User: Which surface of the Bacillota Stage 0 sporulation protein A homolog does this 67-residue minibinder cover?

Target: MSKSILIVDDQKGVRRLLEELFRKEGFSVIAAVDGLEAIKKNIESNPDLILMDMKMPNMNGLEASEQILTNDKEKLIVMMTAYGEMEIVKEALEIGVKKCITKPFDIMELKDMVENLLVS

Starting binder: MSEIEEAEELVDRVFALLDNGNTKEAKRLVEEFMREVKEGPEDEENQEIFEELILAMQMVEAYDEDQ

Folding the sequences together gives this model.
């Protein structure tokens, strides 16, 4: 069975690009447009890893990650942040987010990070 | 049509071109839009679009290398 990834980003183009990237690598991919939908889809599909954008309307990535990790402390979450958000990165790691990556990022670096997390 | 909606349509066109093997045209299309964004205002919306275009270019280049 392939591993599954939930991609959470309010930008349709980013979601589609990341879906294509991970589908080409053999992952099953699920998408959400904000933090509220991410929580719902995490419950429905129990993805192996969540790629969580920080800046989203309705519920941001930090808020969603905190709620998810409160109910599932072992969930693998990688947060995508903007440059200069060091306090948010620190807070994300403190609540249990596994890794943060800064936009704009190298797609091969992201792919390698995700694959390494899922091998373990 | 907003700049964000234009970027979404661009990504759809890029994947259609890549699926048909038209990697050169996909690259040209992304490069053209990147130039347009650079000529526009330096604001949060354009920064988000630029970040999306950087991802799009990397995807196009990955398709090209796999040929």
């Amino acid at each position: 069975m392939s591993k599954s990834i939930l991609i959470v980003d309010d930008q349709k183009g980013v979601r589609r690009l990341l879906e294509e990237l991970f589908r080409k690598e053999g992952f099953s991919v699920i998408a959400a447009v904000d933090g509220l939908e991410a929580i719902k889809k995490n419950i429905e599909s129990n993805p192996d890893l969540i790629l969580m954008d920080m800046k989203m309307p309705n519920m941001n990535g930090l808020e969603a990650s905190e709620q998810i990790l409160t109910n599932d402390k072992e969930k693998l979450i990688v947060m995508m942040t903007a440059y200069g958000e060091m306090e948010i990165v620190k807070e994300a790691l403190e609540i249990g987010v596994k890794k943060c990556i800064t936009k704009p990022f190298d797609i091969m670096e992201l792919k390698d990070m995700v694959e390494n997390l899922l091998v373990s | 049509m907003s700049e964000i909606e234009e970027a979404e349509e661009l990504v759809d066109r890029v994947f259609a071109l890549l699926d048909n093997g038209n990697t050169k045209e996909a690259k040209r299309l992304v490069e053209e839009f990147m130039r347009e964004v650079k000529e526009g205002p330096e604001d949060e919306e354009n920064q988000e679009i630029f970040e999306e275009l950087i991802l799009a270019m990397q995807m196009v280049e990955a398709y090209d290398e796999d040929q």

Expert: It covers a helical stretch of the target, where G13, V14, L17 and L21 lie among charged residues, and the neighbouring patch from K103 to I107. The binder uses its first and third helices. All structures and outcomes here are computed predictions, so experiments might show something different.

User: Does I to Q at position 4 make the binder stick better?

Expert: No, predicted binding stays roughly where it was. Neither side chain at this first-helix position keeps contact with the target. The starting design remains the current lead.

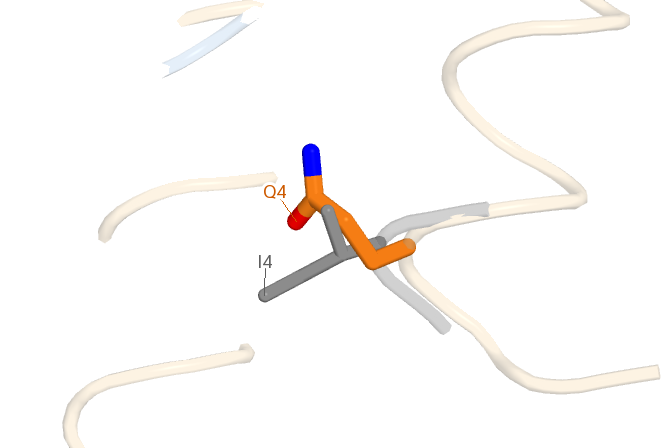
I to Q at position 4, old side chain gray and new orange, with no target residue (otherwise blue) near enough to draw. Here and below, any dashes link polar atoms that lie close in one sampled model; the text counts only contacts that most of the models share.

User: Should I expect E to K at position 48, with A to Y at position 62, to change binding?

Expert: Yes, for the better, the predictions say. On the third helix, K48 keeps a backbone hydrogen bond to target Q11 and adds a salt bridge to target D10. Where alanine had no lasting contact, Y62 lies against target L21, K24 and M108 and hydrogen-bonds to E25. This step cannot separate the mutations, and both enter the current lead.

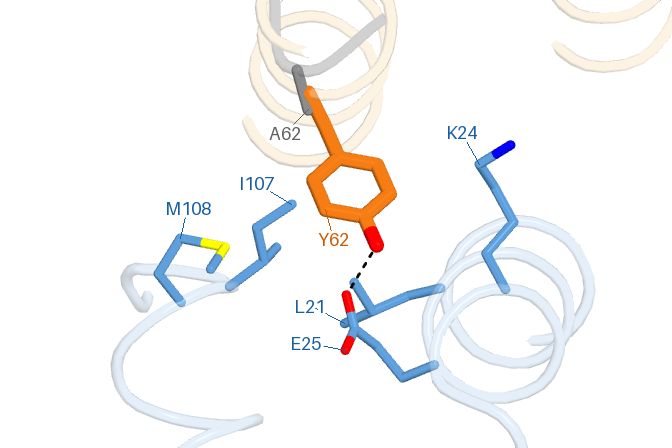
A to Y at position 62, with target L21, K24, E25 and M108.

User: How would you rate Q to V at position 58, plus Y to W at position 62, for affinity?

Expert: Strongly negative, most likely. The binder cannot be placed reliably, so its new contacts are unknown. Valine cannot reproduce glutamine's hydrogen bonds to the target backbone at F105 and I107, and tryptophan lacks tyrosine's hydroxyl for target E25. Either could matter, and neither stays.

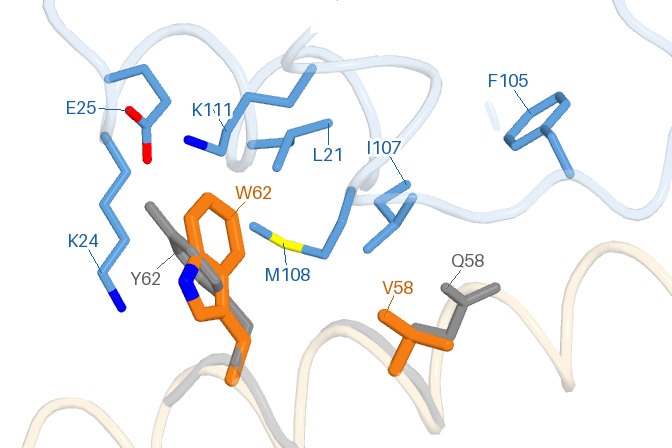
Q to V at position 58 and Y to W at position 62, with target E25, F105 and I107.

User: Would V to K at position 11 hurt binding?

Expert: Yes, it's predicted to hurt badly. This first-helix valine nestles against target G13, R16 and L17. Lysine holds none of those contacts, and binder E8 loses target K12. A long, charged side chain probably fits this snug spot poorly, so valine stays.

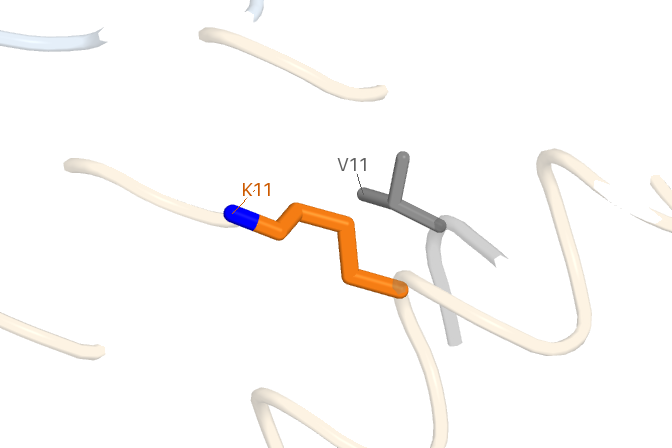
V to K at position 11, the old binder overlaid on the new pose, with no target residue near enough to draw.

User: Does reverting K to E at position 48 improve binding?

Expert: No, modelled binding is about the same. The salt bridge to target D10 disappears, while this position still touches target Q11. That points to binder Y62 as the main source of the earlier gain. The current lead keeps K48.

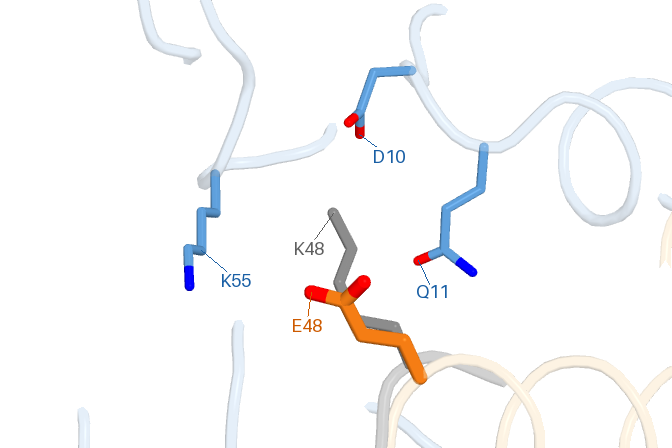
K to E at position 48, with target D10, Q11 and K55.

User: Will E to I at position 8 and M to F at position 59 leave binding intact, or change it?

Expert: They should leave it intact. Isoleucine only grazes target K12, where glutamate rested, and phenylalanine on the third helix covers target L17, E20 and L21 as methionine did. Binder Y62 gains target I107, while binder Y63 loses its hydrogen bond to target E20. Neither mutation is kept.

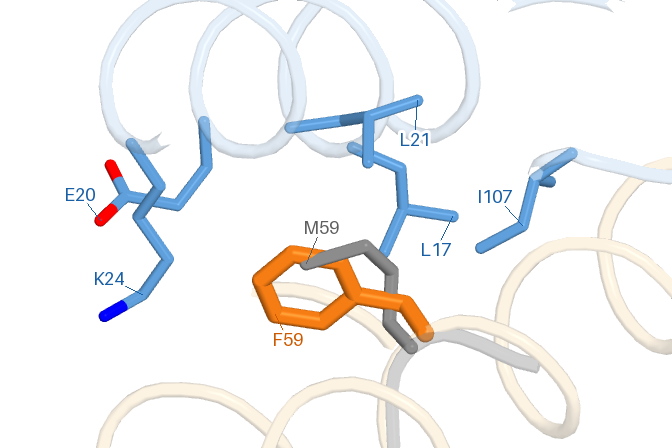
M to F at position 59, with target L17, E20 and L21.

User: Is F to Y at position 15 positive, negative or null for affinity?

Expert: Negative, by prediction. Both rings reach from the first helix to target R16, L17 and E20, though binder V11 loses target L17. The added hydroxyl may be awkward to accommodate, but the contacts give no clear explanation. The mutation is dropped.

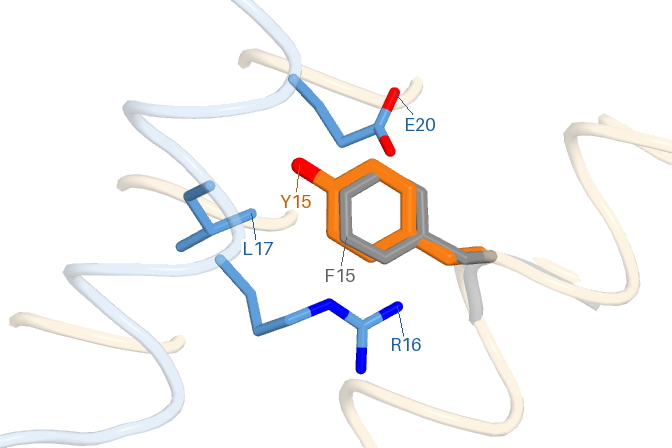
F to Y at position 15, with target R16, L17 and E20.

User: Would D to N at position 66 weaken binding?

Expert: No, it's expected to help, and it joins the current lead. Aspartate, at the end of the third helix, only brushes target K24, and asparagine has no steady partner. Binder Y62 now also rests against target E25. Removing negative charge near the target's E20 and E25 may help, though that is an inference.

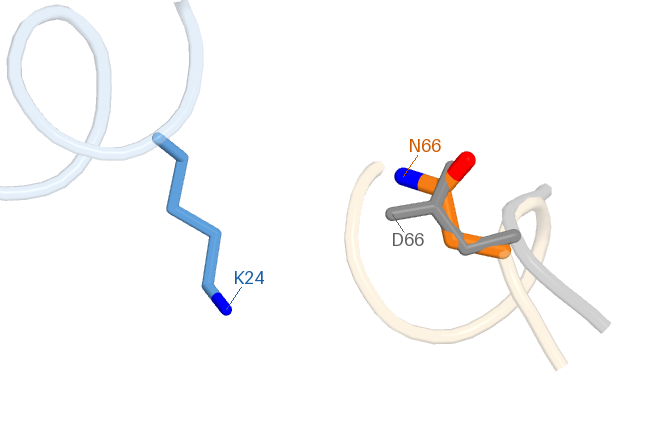
D to N at position 66, with target K24.

User: Does E to M at position 51 strengthen binding?

Expert: No, computed binding hardly moves. Glutamate on the third helix leans on target K103, and methionine reaches P104 as well, to no evident benefit. The current lead is unchanged.

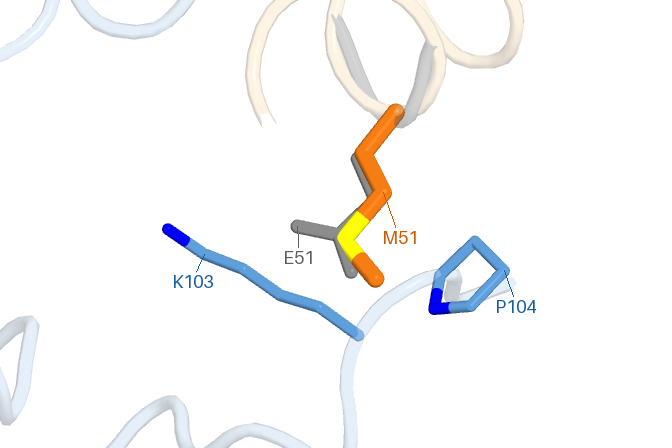
E to M at position 51, with target K103 and P104.

User: Should F to V at position 15, with Y to L at position 63, alter binding?

Expert: Yes, the predicted change is for the worse. Valine only skims target R16, L17 and E20, which phenylalanine covered. Leucine on the third helix retains target K24 but loses tyrosine's hold on E20, hydrogen bond included. Either loss could be responsible, and both mutations are discarded.

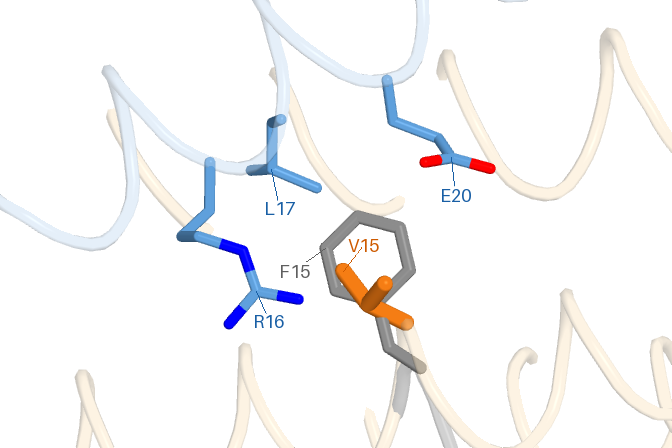
F to V at position 15, with target R16, L17 and E20.

User: Rate E to D at position 44, together with A to F at position 56, for affinity.

Expert: Null, most likely. Both sit on the third helix. The shorter aspartate gives up the salt bridge to target K55, while phenylalanine adds target G13 to alanine's contact with L17. The effects might cancel or both be small. Neither is carried forward.

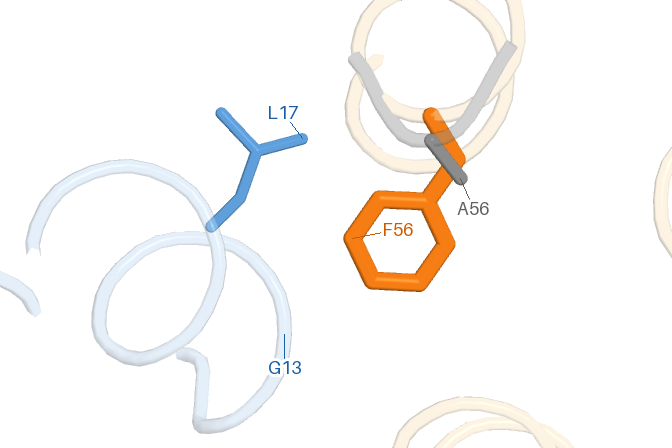
A to F at position 56, with target G13 and L17.

User: Would E to Y at position 51 and A to L at position 56 hurt?

Expert: No, they likely have no real effect. Tyrosine extends contact from target K103 to P104, as methionine did, and leucine meets target L17 as alanine does. Both positions seem to tolerate bulk without rewarding it, so the current lead stands.

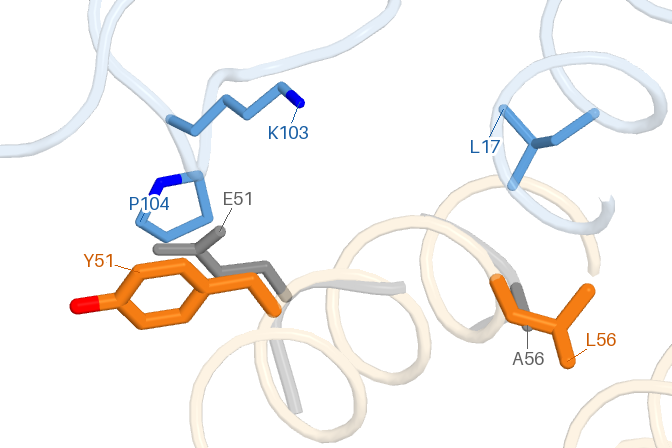
E to Y at position 51 and A to L at position 56, with target L17, K103 and P104.

User: Does E to M at position 51, paired with L to P at position 55, make it stick better?

Expert: No, predicted binding becomes far worse. Leucine spans target V14 and F105, whereas proline loses F105 and sits against G13, V14 and L17. Position 51 shifts from target K103 to Q11, and the salt bridges to target D10 and K55 vanish. Since M51 alone is neutral, proline is the likely cause, perhaps by distorting the third helix. The pair is dropped.

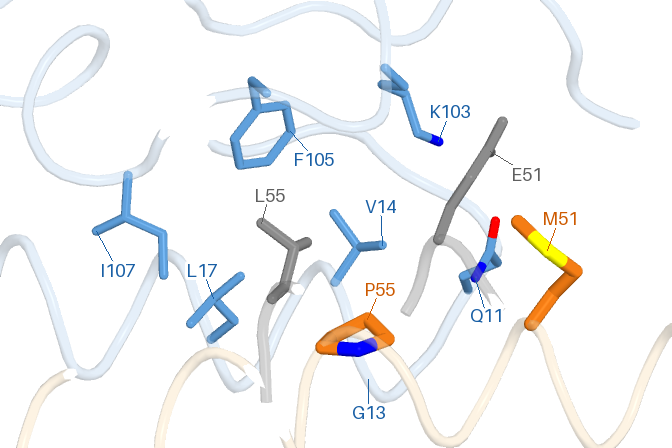
E to M at position 51 and L to P at position 55, with target Q11, V14, L17 and F105.

User: Should I expect F to L at position 15 and I to V at position 49 to preserve binding, or change it?

Expert: Expect a change for the better. Leucine keeps phenylalanine's contacts with target R16, L17 and E20, while position 49, on the third helix, has no stable target contact either way. Binder D19 also comes near the like-charged target E20, so the contacts don't explain the gain. Both mutations join the current lead, and neither can be credited alone.

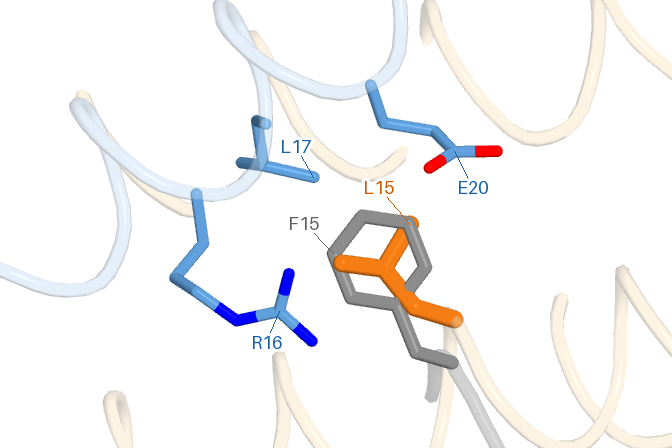
F to L at position 15, with target R16, L17 and E20.

User: How do L to K at position 15 and Y to H at position 63 rate for affinity?

Expert: Sharply negative in the predictions. Lysine trades leucine's packing across target R16, L17 and E20 for a salt bridge to E20. Histidine hydrogen-bonds to target K24 instead of E20, and binder L55 loses target F105. The new polar links apparently fail to make up for the lost packing. Neither mutation stays.

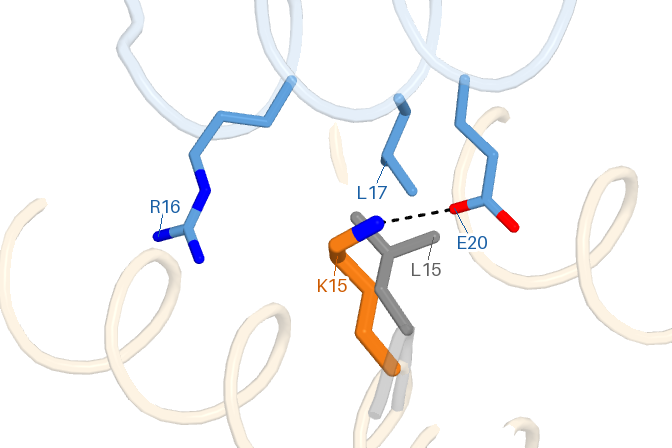
L to K at position 15, with target R16, L17 and E20.

User: Would E to D at position 8 hurt how the binder sticks?

Expert: No, it's predicted to help. Aspartate keeps the first helix's contact with target K12 and adds a hydrogen bond to the backbone of G13. Its shorter reach probably positions the carboxylate well for that bond. It enters the current lead.

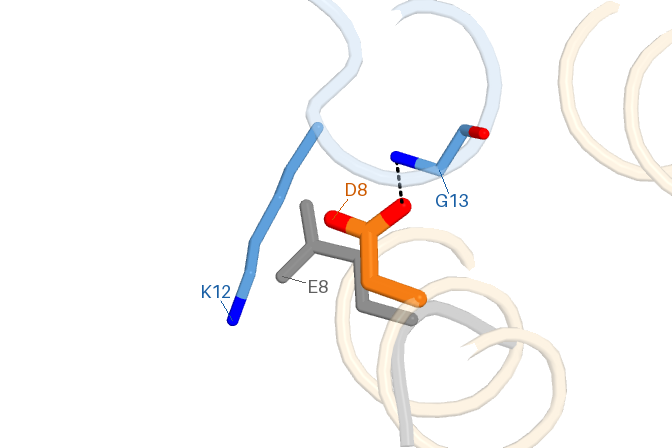
E to D at position 8, with target K12 and G13.

User: Which design is best overall?

Expert: The current lead, predicted to bind far better than the start and with a confidently modelled interface, is: MSEIEEADELVDRVLALLDNGNTKEAKRLVEEFMREVKEGPEDEENQKVFEELILAMQMVEYYDENQ

Its new residues are D8, L15, K48, V49, Y62 and N66.

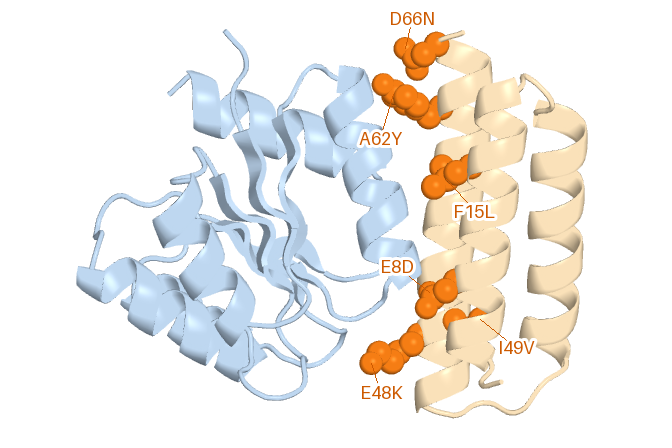
The final complex, target pale blue and binder pale orange, with side chains that differ from the start as orange spheres.

User: What does this target want from a binder?

Expert: The predictions favor a nonpolar centre, with binder V11 and L15 over target L17, binder L55 against target V14 and F105, and methionine or phenylalanine at 59 beside target L21. Tyrosine at 62 extends that cover to target M108 and bonds to E25.

Around it, they favor well-placed hydrogen bonds, with binder D8 and Q58 reaching the target backbone and binder Y63 reaching target E20, although Q58 and Y63 are never changed alone. Neutral asparagine is preferred to aspartate at 66, while 48, 51 and 56 appear tolerant.

They argue against lysine at 11, tyrosine at 15 and proline at 55. On the weaker evidence of paired mutations, they also discourage a small or charged residue at 15 and replacing binder Q58, Y62 or Y63.